How do you cover a patch of protein where greasy and charged groups sit side by side? Our site, on a monooxygenase from Thermobifida fusca, mixes a tryptophan, valines and alanines with aspartates, an arginine and a histidine. A binder has to shield the nonpolar surface from water without leaving polar groups stranded. Every structure and binding effect here is predicted by computation, not measured.

Here is the target: MGDDEEEYHGTVTAVFDETEVTVTAHLAGHFDPLSGEYRWTGRLVADPELDRLFRQGQRAVLLRTPEGYAGKGELVEVNVWGGYRVRGRGRPPFAVPELSAEEI

And here is the starting nanobody: QVQLVESGGGLVQAGGSLRLSCAASGSTSGIVGRGWYRQAPGKQRDFLAVITHYGSTKYADSVKGRFTISRDNAKNTAYLQMNSLKVEDTAVYYCAAKFSYDLDDPYWGQGTQVTVSS

Computed backbone of the complex, before any changes:
């Protein structure tokens, strides 16, 4: 467990233009004092719809979690396992504890 | 717990073929990918091939066209067909499984030795 780092393991809804893809994700984030904003990153489990969308050039994505949080992100790359790396800035698609929020 | 057991390794002449098997048992319901890696003495463990739970495959350039990954979901088994083997293919071959709830390193088998002689 890293200092000031939050993690989310679970289901996300990845929202693209006119399509939503529900996948399992592992996300983590932290406050970046150099930029003055929260930063988060993660990996989405391999999914054939994500493959199709990525091959079509889609990169911008909104991630929503069942708890009602949402965060804007970007698909960056795919690993050999077919998992897509995602990253974002600002409010993440998961809860940031009140103490950690004061550090943002 | 999941167990991954490799088999099919051994000694083979250059130009020959081998088929490796990797049987998965135990808690397999979260597996979203199966893969093969190899490690020669004194070298890093190298990626060879992966197949996702929906059948998409990816290969290292060094083995593309010679090696084929496949799976049999009913037997919870992944395979690596290795053709046109070269002495440089000598290594310990590891099967791997990627779980949906764990996006870190894959889970590894114990490995099987493949030795290619000329």
């Amino acid at each position: 467990m890293g200092d000031d780092e939050e993690e989310y393991h679970g289901t996300v809804t990845a929202v693209f233009d006119e399509t939503e893809v529900t996948v399992t994700a592992h996300l983590a984030g932290h406050f970046d004092p150099l930029s003055g904003e929260y930063r988060w990153t993660g990996r989405l489990v391999a999914d054939p719809e994500l493959d199709r969308l990525f091959r079509q050039g889609q990169r911008a994505v909104l991630l929503r979690t069942p708890e009602g949080y949402a965060g804007k992100g970007e698909l960056v790359e795919v690993n050999v396992w077919g998992g897509y790396r995602v990253r974002g800035r600002g409010r993440p698609p998961f809860a940031v504890p009140e103490l950690s929020a004061e550090e943002i | 717990q999941v167990q991954l057991v490799e088999s099919g390794g051994g000694l083979v002449q250059a130009g020959g073929s081998l088929r490796l098997s990797c049987a998965a048992s135990g808690s397999t319901s979260g597996i979203v990918g199966r893969g093969w890696y190899r490690q020669a003495p004194g070298k890093q463990r190298d990626f060879l091939a992966v197949i996702t739970h929906y059948g998409s495959t990816k290969y290292a350039d060094s083995v593309k066209g010679r090696f084929t990954i496949s799976r049999d979901n009913a037997k919870n088994t992944a395979y690596l067909q290795m053709n046109s083997l070269k002495v440089e293919d000598t290594a310990v071959y590891y099967c791997a499984a990627k779980f949906s709830y764990d996006l870190d390193d894959p889970y590894w088998g114990q490995g099987t030795q493949v030795t290619v002689s000329s």

Numbering runs sequentially along each chain, without an antibody scheme. Each variant is compared with the best design so far, the parent sequence. Mutations are always in the binder.

We begin in CDR1 with V32L and G33M. Val32 rests against the target's Val45, and Gly33 grazes its Trp81. Predicted affinity decreases sharply. The variant cannot be placed reliably on the target, perhaps because the loop lacks room for the added bulk.

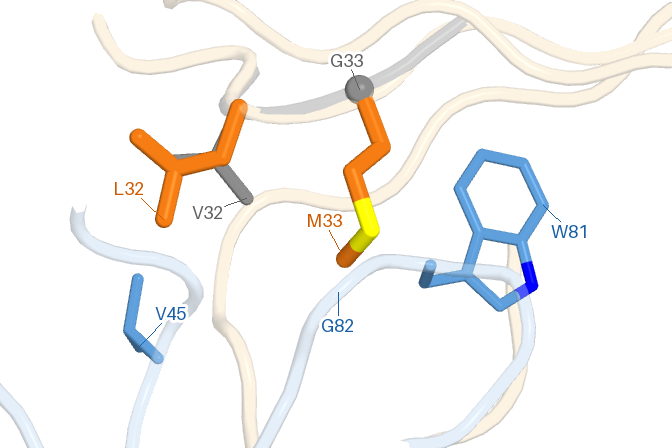
V32L and G33M overlaid on the parent's pose near Val45 and Trp81, with old side chains gray, new ones orange and target residues blue. Here and below, any dashes link polar atoms that lie close in one sampled model; a bond that most other predictions lack is treated as absent in the text.

In CDR2, H53Y replaces a histidine that only brushes the target's Ala46. The predicted effect is strongly negative. No dependable binding geometry emerges, so the contacts offer no explanation.

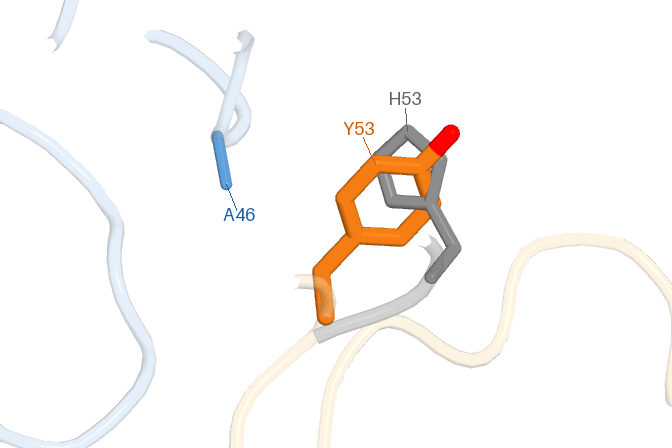
H53Y beside the target's Ala46.

Now take R34Y with S100T. Arg34 lightly touches the target's Trp81, and Ser100, in CDR3, skims its Thr24 and Val45. This variant scores below the parent sequence. Tyr34 remains marginal, while Thr100 keeps only a faint contact with Thr24. The binder's Asp104 gains a salt bridge to the target's Arg43, apparently without compensating.

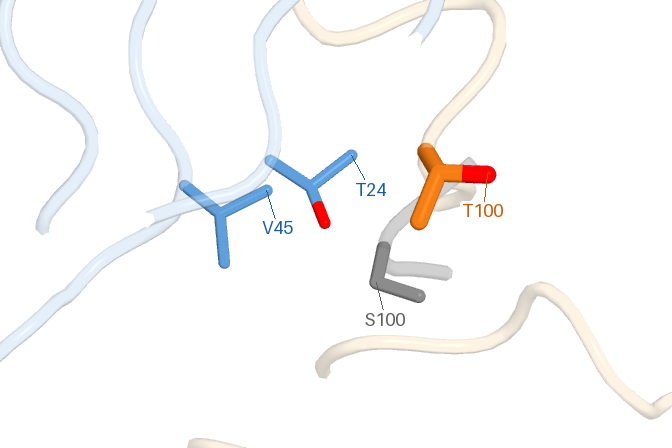
S100T with the target's Thr24 and Val45.

L103R changes a CDR3 leucine that lies across the target's Ala25, His26, Arg43 and Val45. The result is a large predicted loss, and the complex becomes uncertain. Arginine probably spoils a nonpolar fit while bringing positive charge close to Arg43.

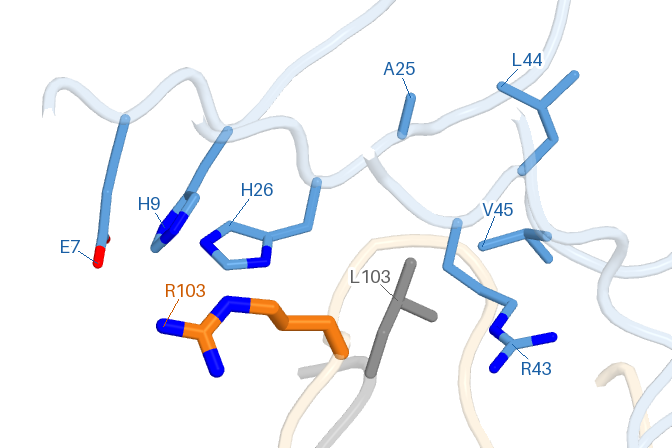
L103R among the target's Ala25, His26, Arg43 and Val45.

T52L alters a CDR2 threonine just within reach of the target's Ala46 and Trp81. Predicted affinity increases. Leu52 settles against Trp81, although the binder's Leu103 slips off Ala25. The longer, nonpolar side chain likely covers more of the indole ring. T52L joins the parent sequence.

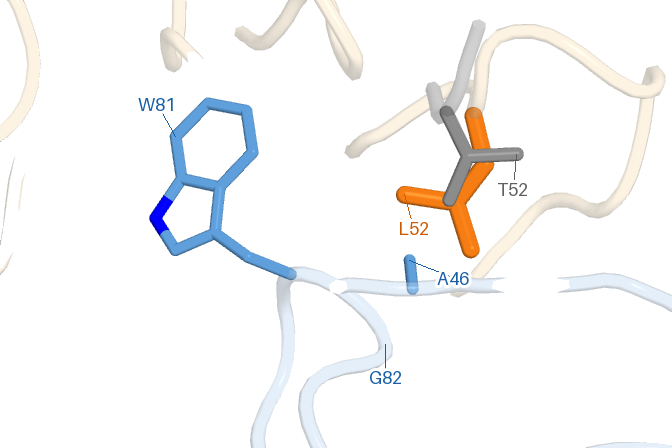
T52L near the target's Ala46 and Trp81.

Next we pair G33I with K58T. Gly33 borders the target's Trp81, while Lys58 leans on its Val80 and hydrogen-bonds to the backbone of Asn79. The variant ranks far lower, with no trustworthy placement. Crowding at position 33 would fit the earlier methionine result, but neither mutation is tested alone.

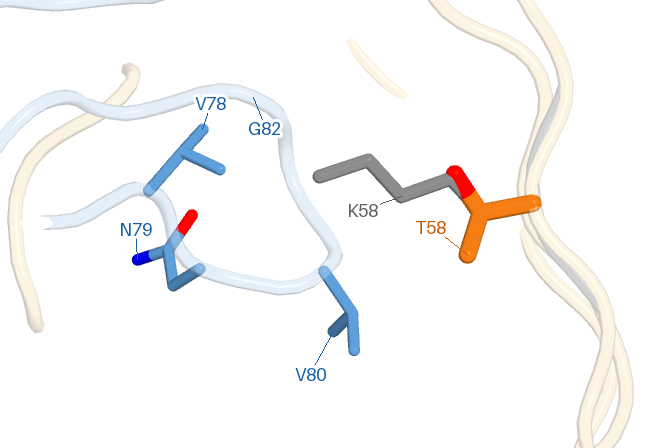
K58T overlaid on the parent's pose near the target's Asn79 and Val80.

K58N changes that same lysine, together with P106L at a CDR3 proline resting on the target's Trp81. Here we get a predicted gain. Asn58 hydrogen-bonds to the backbone of Val80, and Leu106 keeps the Trp81 contact. The binder's Leu103 also regains Ala25, and its Asp104 hydrogen-bonds to the target's His26. A compact amide may suit that backbone, or CDR3 may sit better without proline. We cannot divide the credit, and both mutations are carried forward.

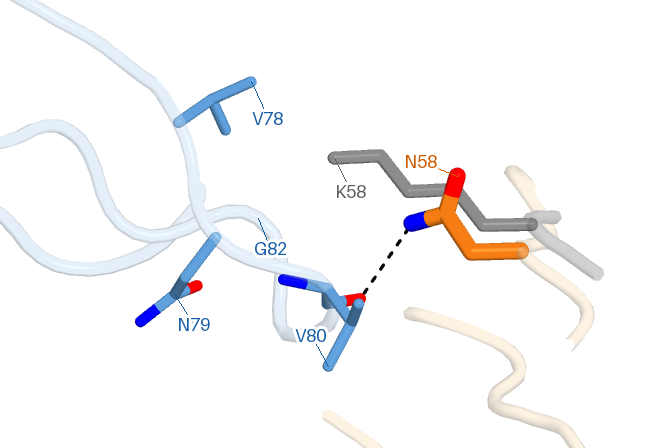
K58N beside the target's Asn79 and Val80.

H53Y returns, this time with S100R. His53 has only its faint contact with the target's Ala46, and Ser100 is similarly loose against Thr24 and Val45. The variant scores above the parent sequence. Tyr53 hydrogen-bonds to the Ala46 backbone, and Arg100 lies along Thr24 and Val45, presumably using the hydrocarbon part of its long side chain. Both mutations stay. Notice that H53Y alone brought a large predicted loss in the starting design, so its effect appears to depend on Arg100, the intervening mutations, or both.

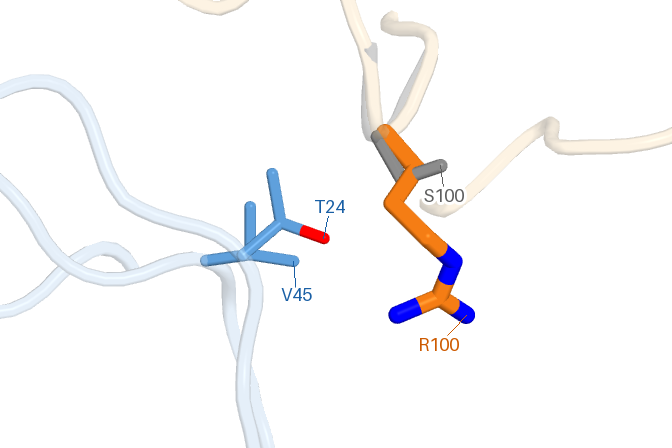
S100R with the target's Thr24 and Val45.

Consider N58L with K98M. Asn58 holds the target's Val80 backbone, and Lys98 lies against Trp81. Predicted affinity decreases steeply. Both replacements make nonpolar contact with those same residues, but leucine's side chain cannot hydrogen-bond. Elsewhere, the binder's Tyr54 loses its hydrogen bond to the target's Asp51. Leu103 trades Ala25 and His26 for Arg43, which also forms a salt bridge with Asp104. The greasier pair seems to shift the whole interface.

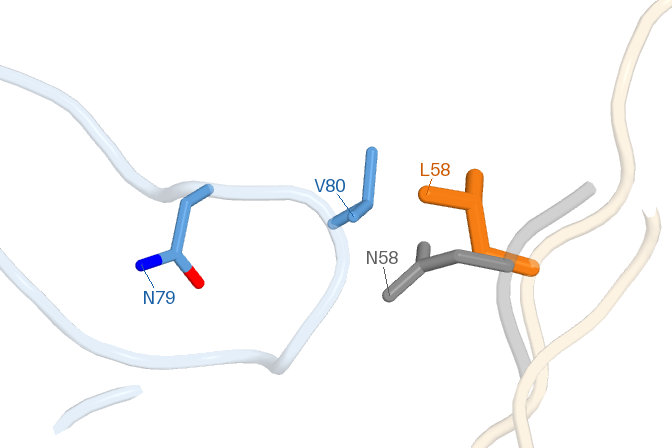
N58L near the target's Asn79 and Val80.

G35N and K98R both concern the target's Trp81, which Gly35 grazes and Lys98 presses against. We see a large predicted loss, with the binder's position unresolved. The positive charge is preserved, so extra bulk near the ring is a plausible cause, from either mutation.

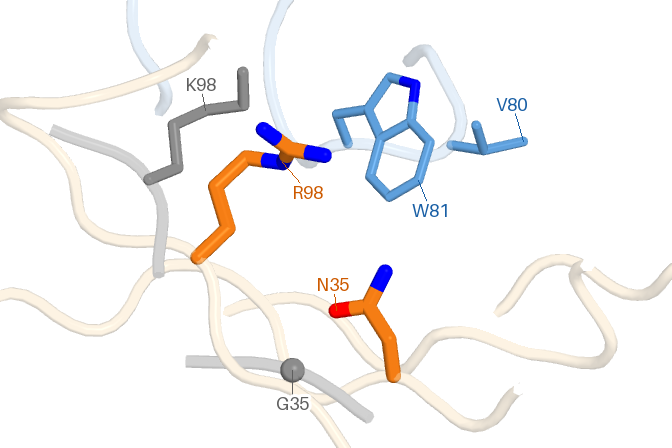
G35N and K98R around the target's Val80 and Trp81.

With V32L and Y53V, we change the valine on the target's Val45 and the tyrosine bonded to its Ala46 backbone. This ranks far below the parent sequence. Leu32 reaches both Val45 and Ala46, but Val53 makes no lasting contact. The binder's Leu52 loses the contact it has by now with Ala46, Tyr54 loses its bond to Asp51, and Arg100 leaves Thr24. New contacts from Asn58 to Val80 and Asp104 to Arg43 evidently fall short of repaying this.

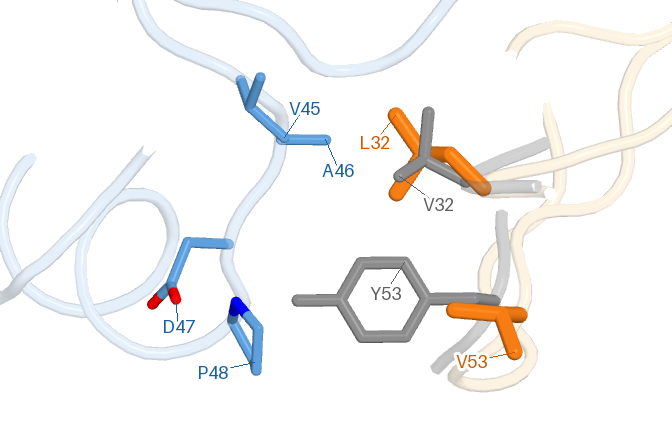
V32L and Y53V near the target's Val45, Ala46 and Asp47.

Then come V50L and R100F. Val50 sits against the target's Trp81, and Arg100 spans Thr24 and Val45. The predicted effect is heavily negative, and no clear binding arrangement remains. Leucine may overfill the space by Trp81, or a rigid ring may fit poorly where flexible arginine lies.

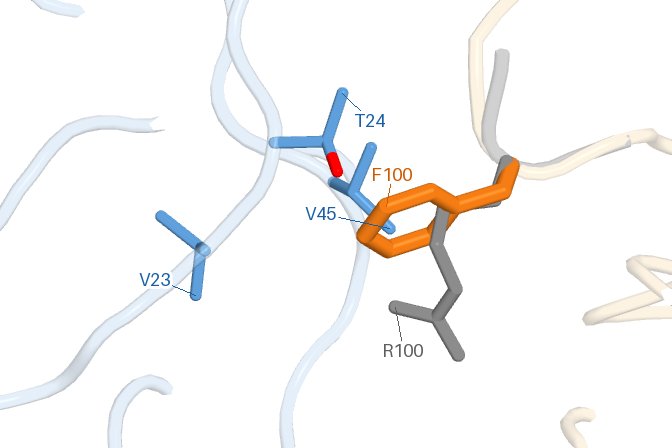
R100F overlaid on the parent's pose near the target's Thr24 and Val45.

L52Q and S56D both fall in CDR2. Leu52 covers the target's Ala46 and Trp81, while Ser56 has no persistent partner. Predicted affinity decreases greatly, and the model cannot settle on a complex. A polar amide probably suits this nonpolar spot badly, though the added negative charge could also contribute.

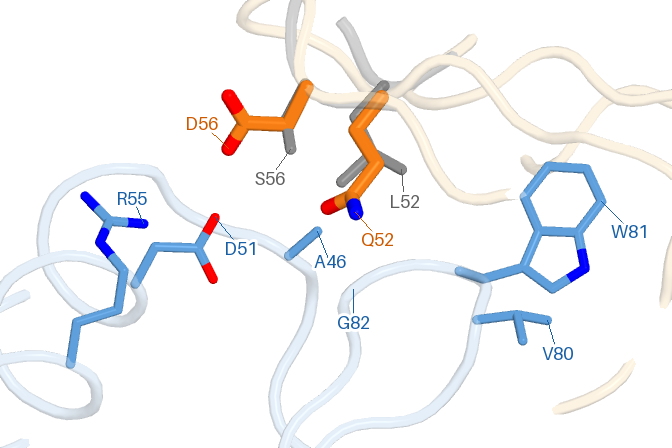
L52Q and S56D overlaid on the parent's pose near the target's Ala46, Asp51 and Trp81.

R34Y reappears alongside L52T. Arg34 is at the fringe of the target's Trp81, and Leu52 contacts both that ring and Ala46. The variant scores far below the parent sequence, without a credible placement. Restoring threonine presumably undoes the earlier gain, although Tyr34 may share the blame.

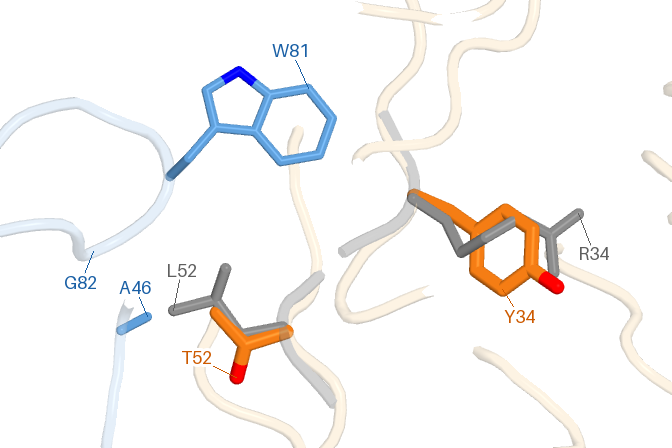
R34Y and L52T near the target's Ala46 and Trp81.

Y53L, by itself, replaces the tyrosine that hydrogen-bonds to the target's Ala46 backbone. The predicted loss is large. Leu53 finds no stable contact, and other binder residues let go too: Leu52 of Ala46, Arg100 of Val45, and Tyr54 of its hydrogen bond to Asp51. This isolates Tyr53 and suggests that, in this parent sequence, it braces contacts beyond its own.

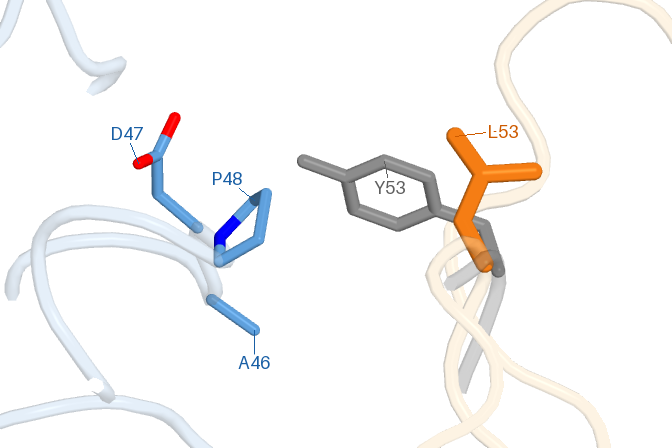
Y53L beside the target's Ala46, Asp47 and Pro48.

L52R and Y53G change neighbors that together hold the target's Ala46, with Leu52 also against Trp81. This variant ranks much lower, and its binding mode is undefined. Putting a charge on nonpolar surface while removing the tyrosine ring likely undermines CDR2.

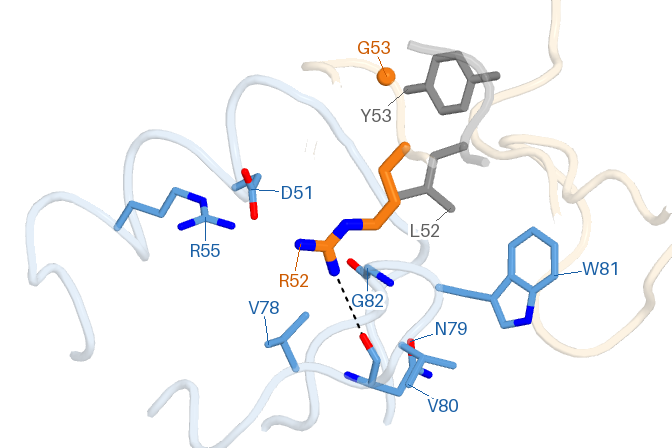
L52R and Y53G near the target's Asp51, Arg55 and Trp81.

A96V and K98Y enlarge CDR3 residues that both lie against the target's Trp81. The predicted effect is strongly negative. Val96 and Tyr98 still contact the ring, but the binder's Arg100 loses Val45. The added bulk may displace the loop, though the contacts only partly explain so large a drop.

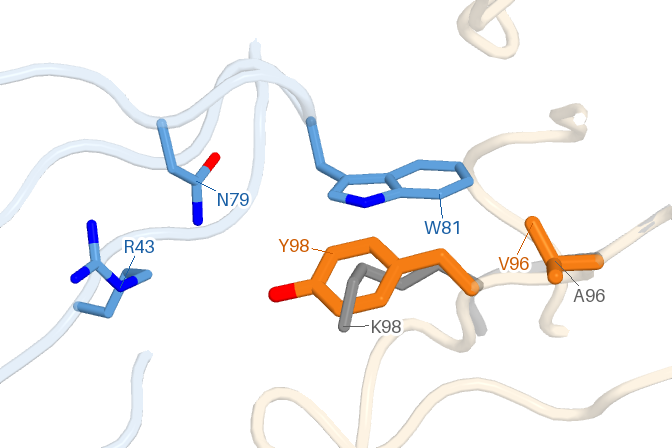
A96V and K98Y near the target's Arg43, Asn79 and Trp81.

The best design overall therefore carries T52L, H53Y, K58N, S100R and P106L. It ranks far higher than the starting nanobody, and its interface is predicted with confidence.

Here is its sequence: QVQLVESGGGLVQAGGSLRLSCAASGSTSGIVGRGWYRQAPGKQRDFLAVILYYGSTNYADSVKGRFTISRDNAKNTAYLQMNSLKVEDTAVYYCAAKFRYDLDDLYWGQGTQVTVSS

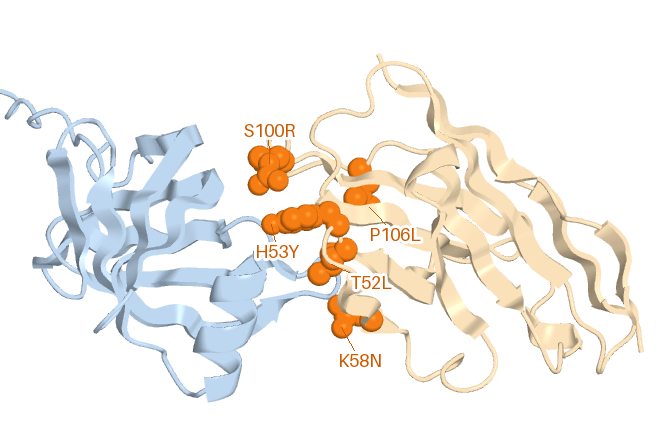
The final complex, with the target pale blue, the binder pale orange and side chains that differ from the start as orange spheres.

So what does this target want? The predictions favor a close-fitting enclosure for its Trp81, built from the binder's Val50, Leu52, Ala96, Lys98 and Leu106, with a hydrogen bond from framework Tyr37. Leucine at position 52 has the most direct support. Beside this, the binder's Phe47 covers the target's Val80, and a small polar Asn58 bonds to its backbone.

Along the target's stretch from Ala46 to Asp51, the predictions favor aromatic side chains that can hydrogen-bond: Tyr53 to the Ala46 backbone, given the other mutations, and Tyr54 to Asp51. The target's Val45 takes nonpolar contact from Val32, Leu103 and the long Arg100. Arg100 and Tyr101 also cover the target's Thr24, while Leu103 covers Ala25 and His26, and Asp104 hydrogen-bonds to His26.

The predictions argue against arginine at binder position 103, polar or charged residues at 52, and aliphatic replacements for Tyr53. They also favor keeping Gly33, Gly35, Val50, Ala96 and Lys98, though these are changed only in paired mutations. And be wary of judging a design by one attractive contact: the salt bridge from Asp104 to the target's Arg43 is gained only in variants whose predicted affinity decreases.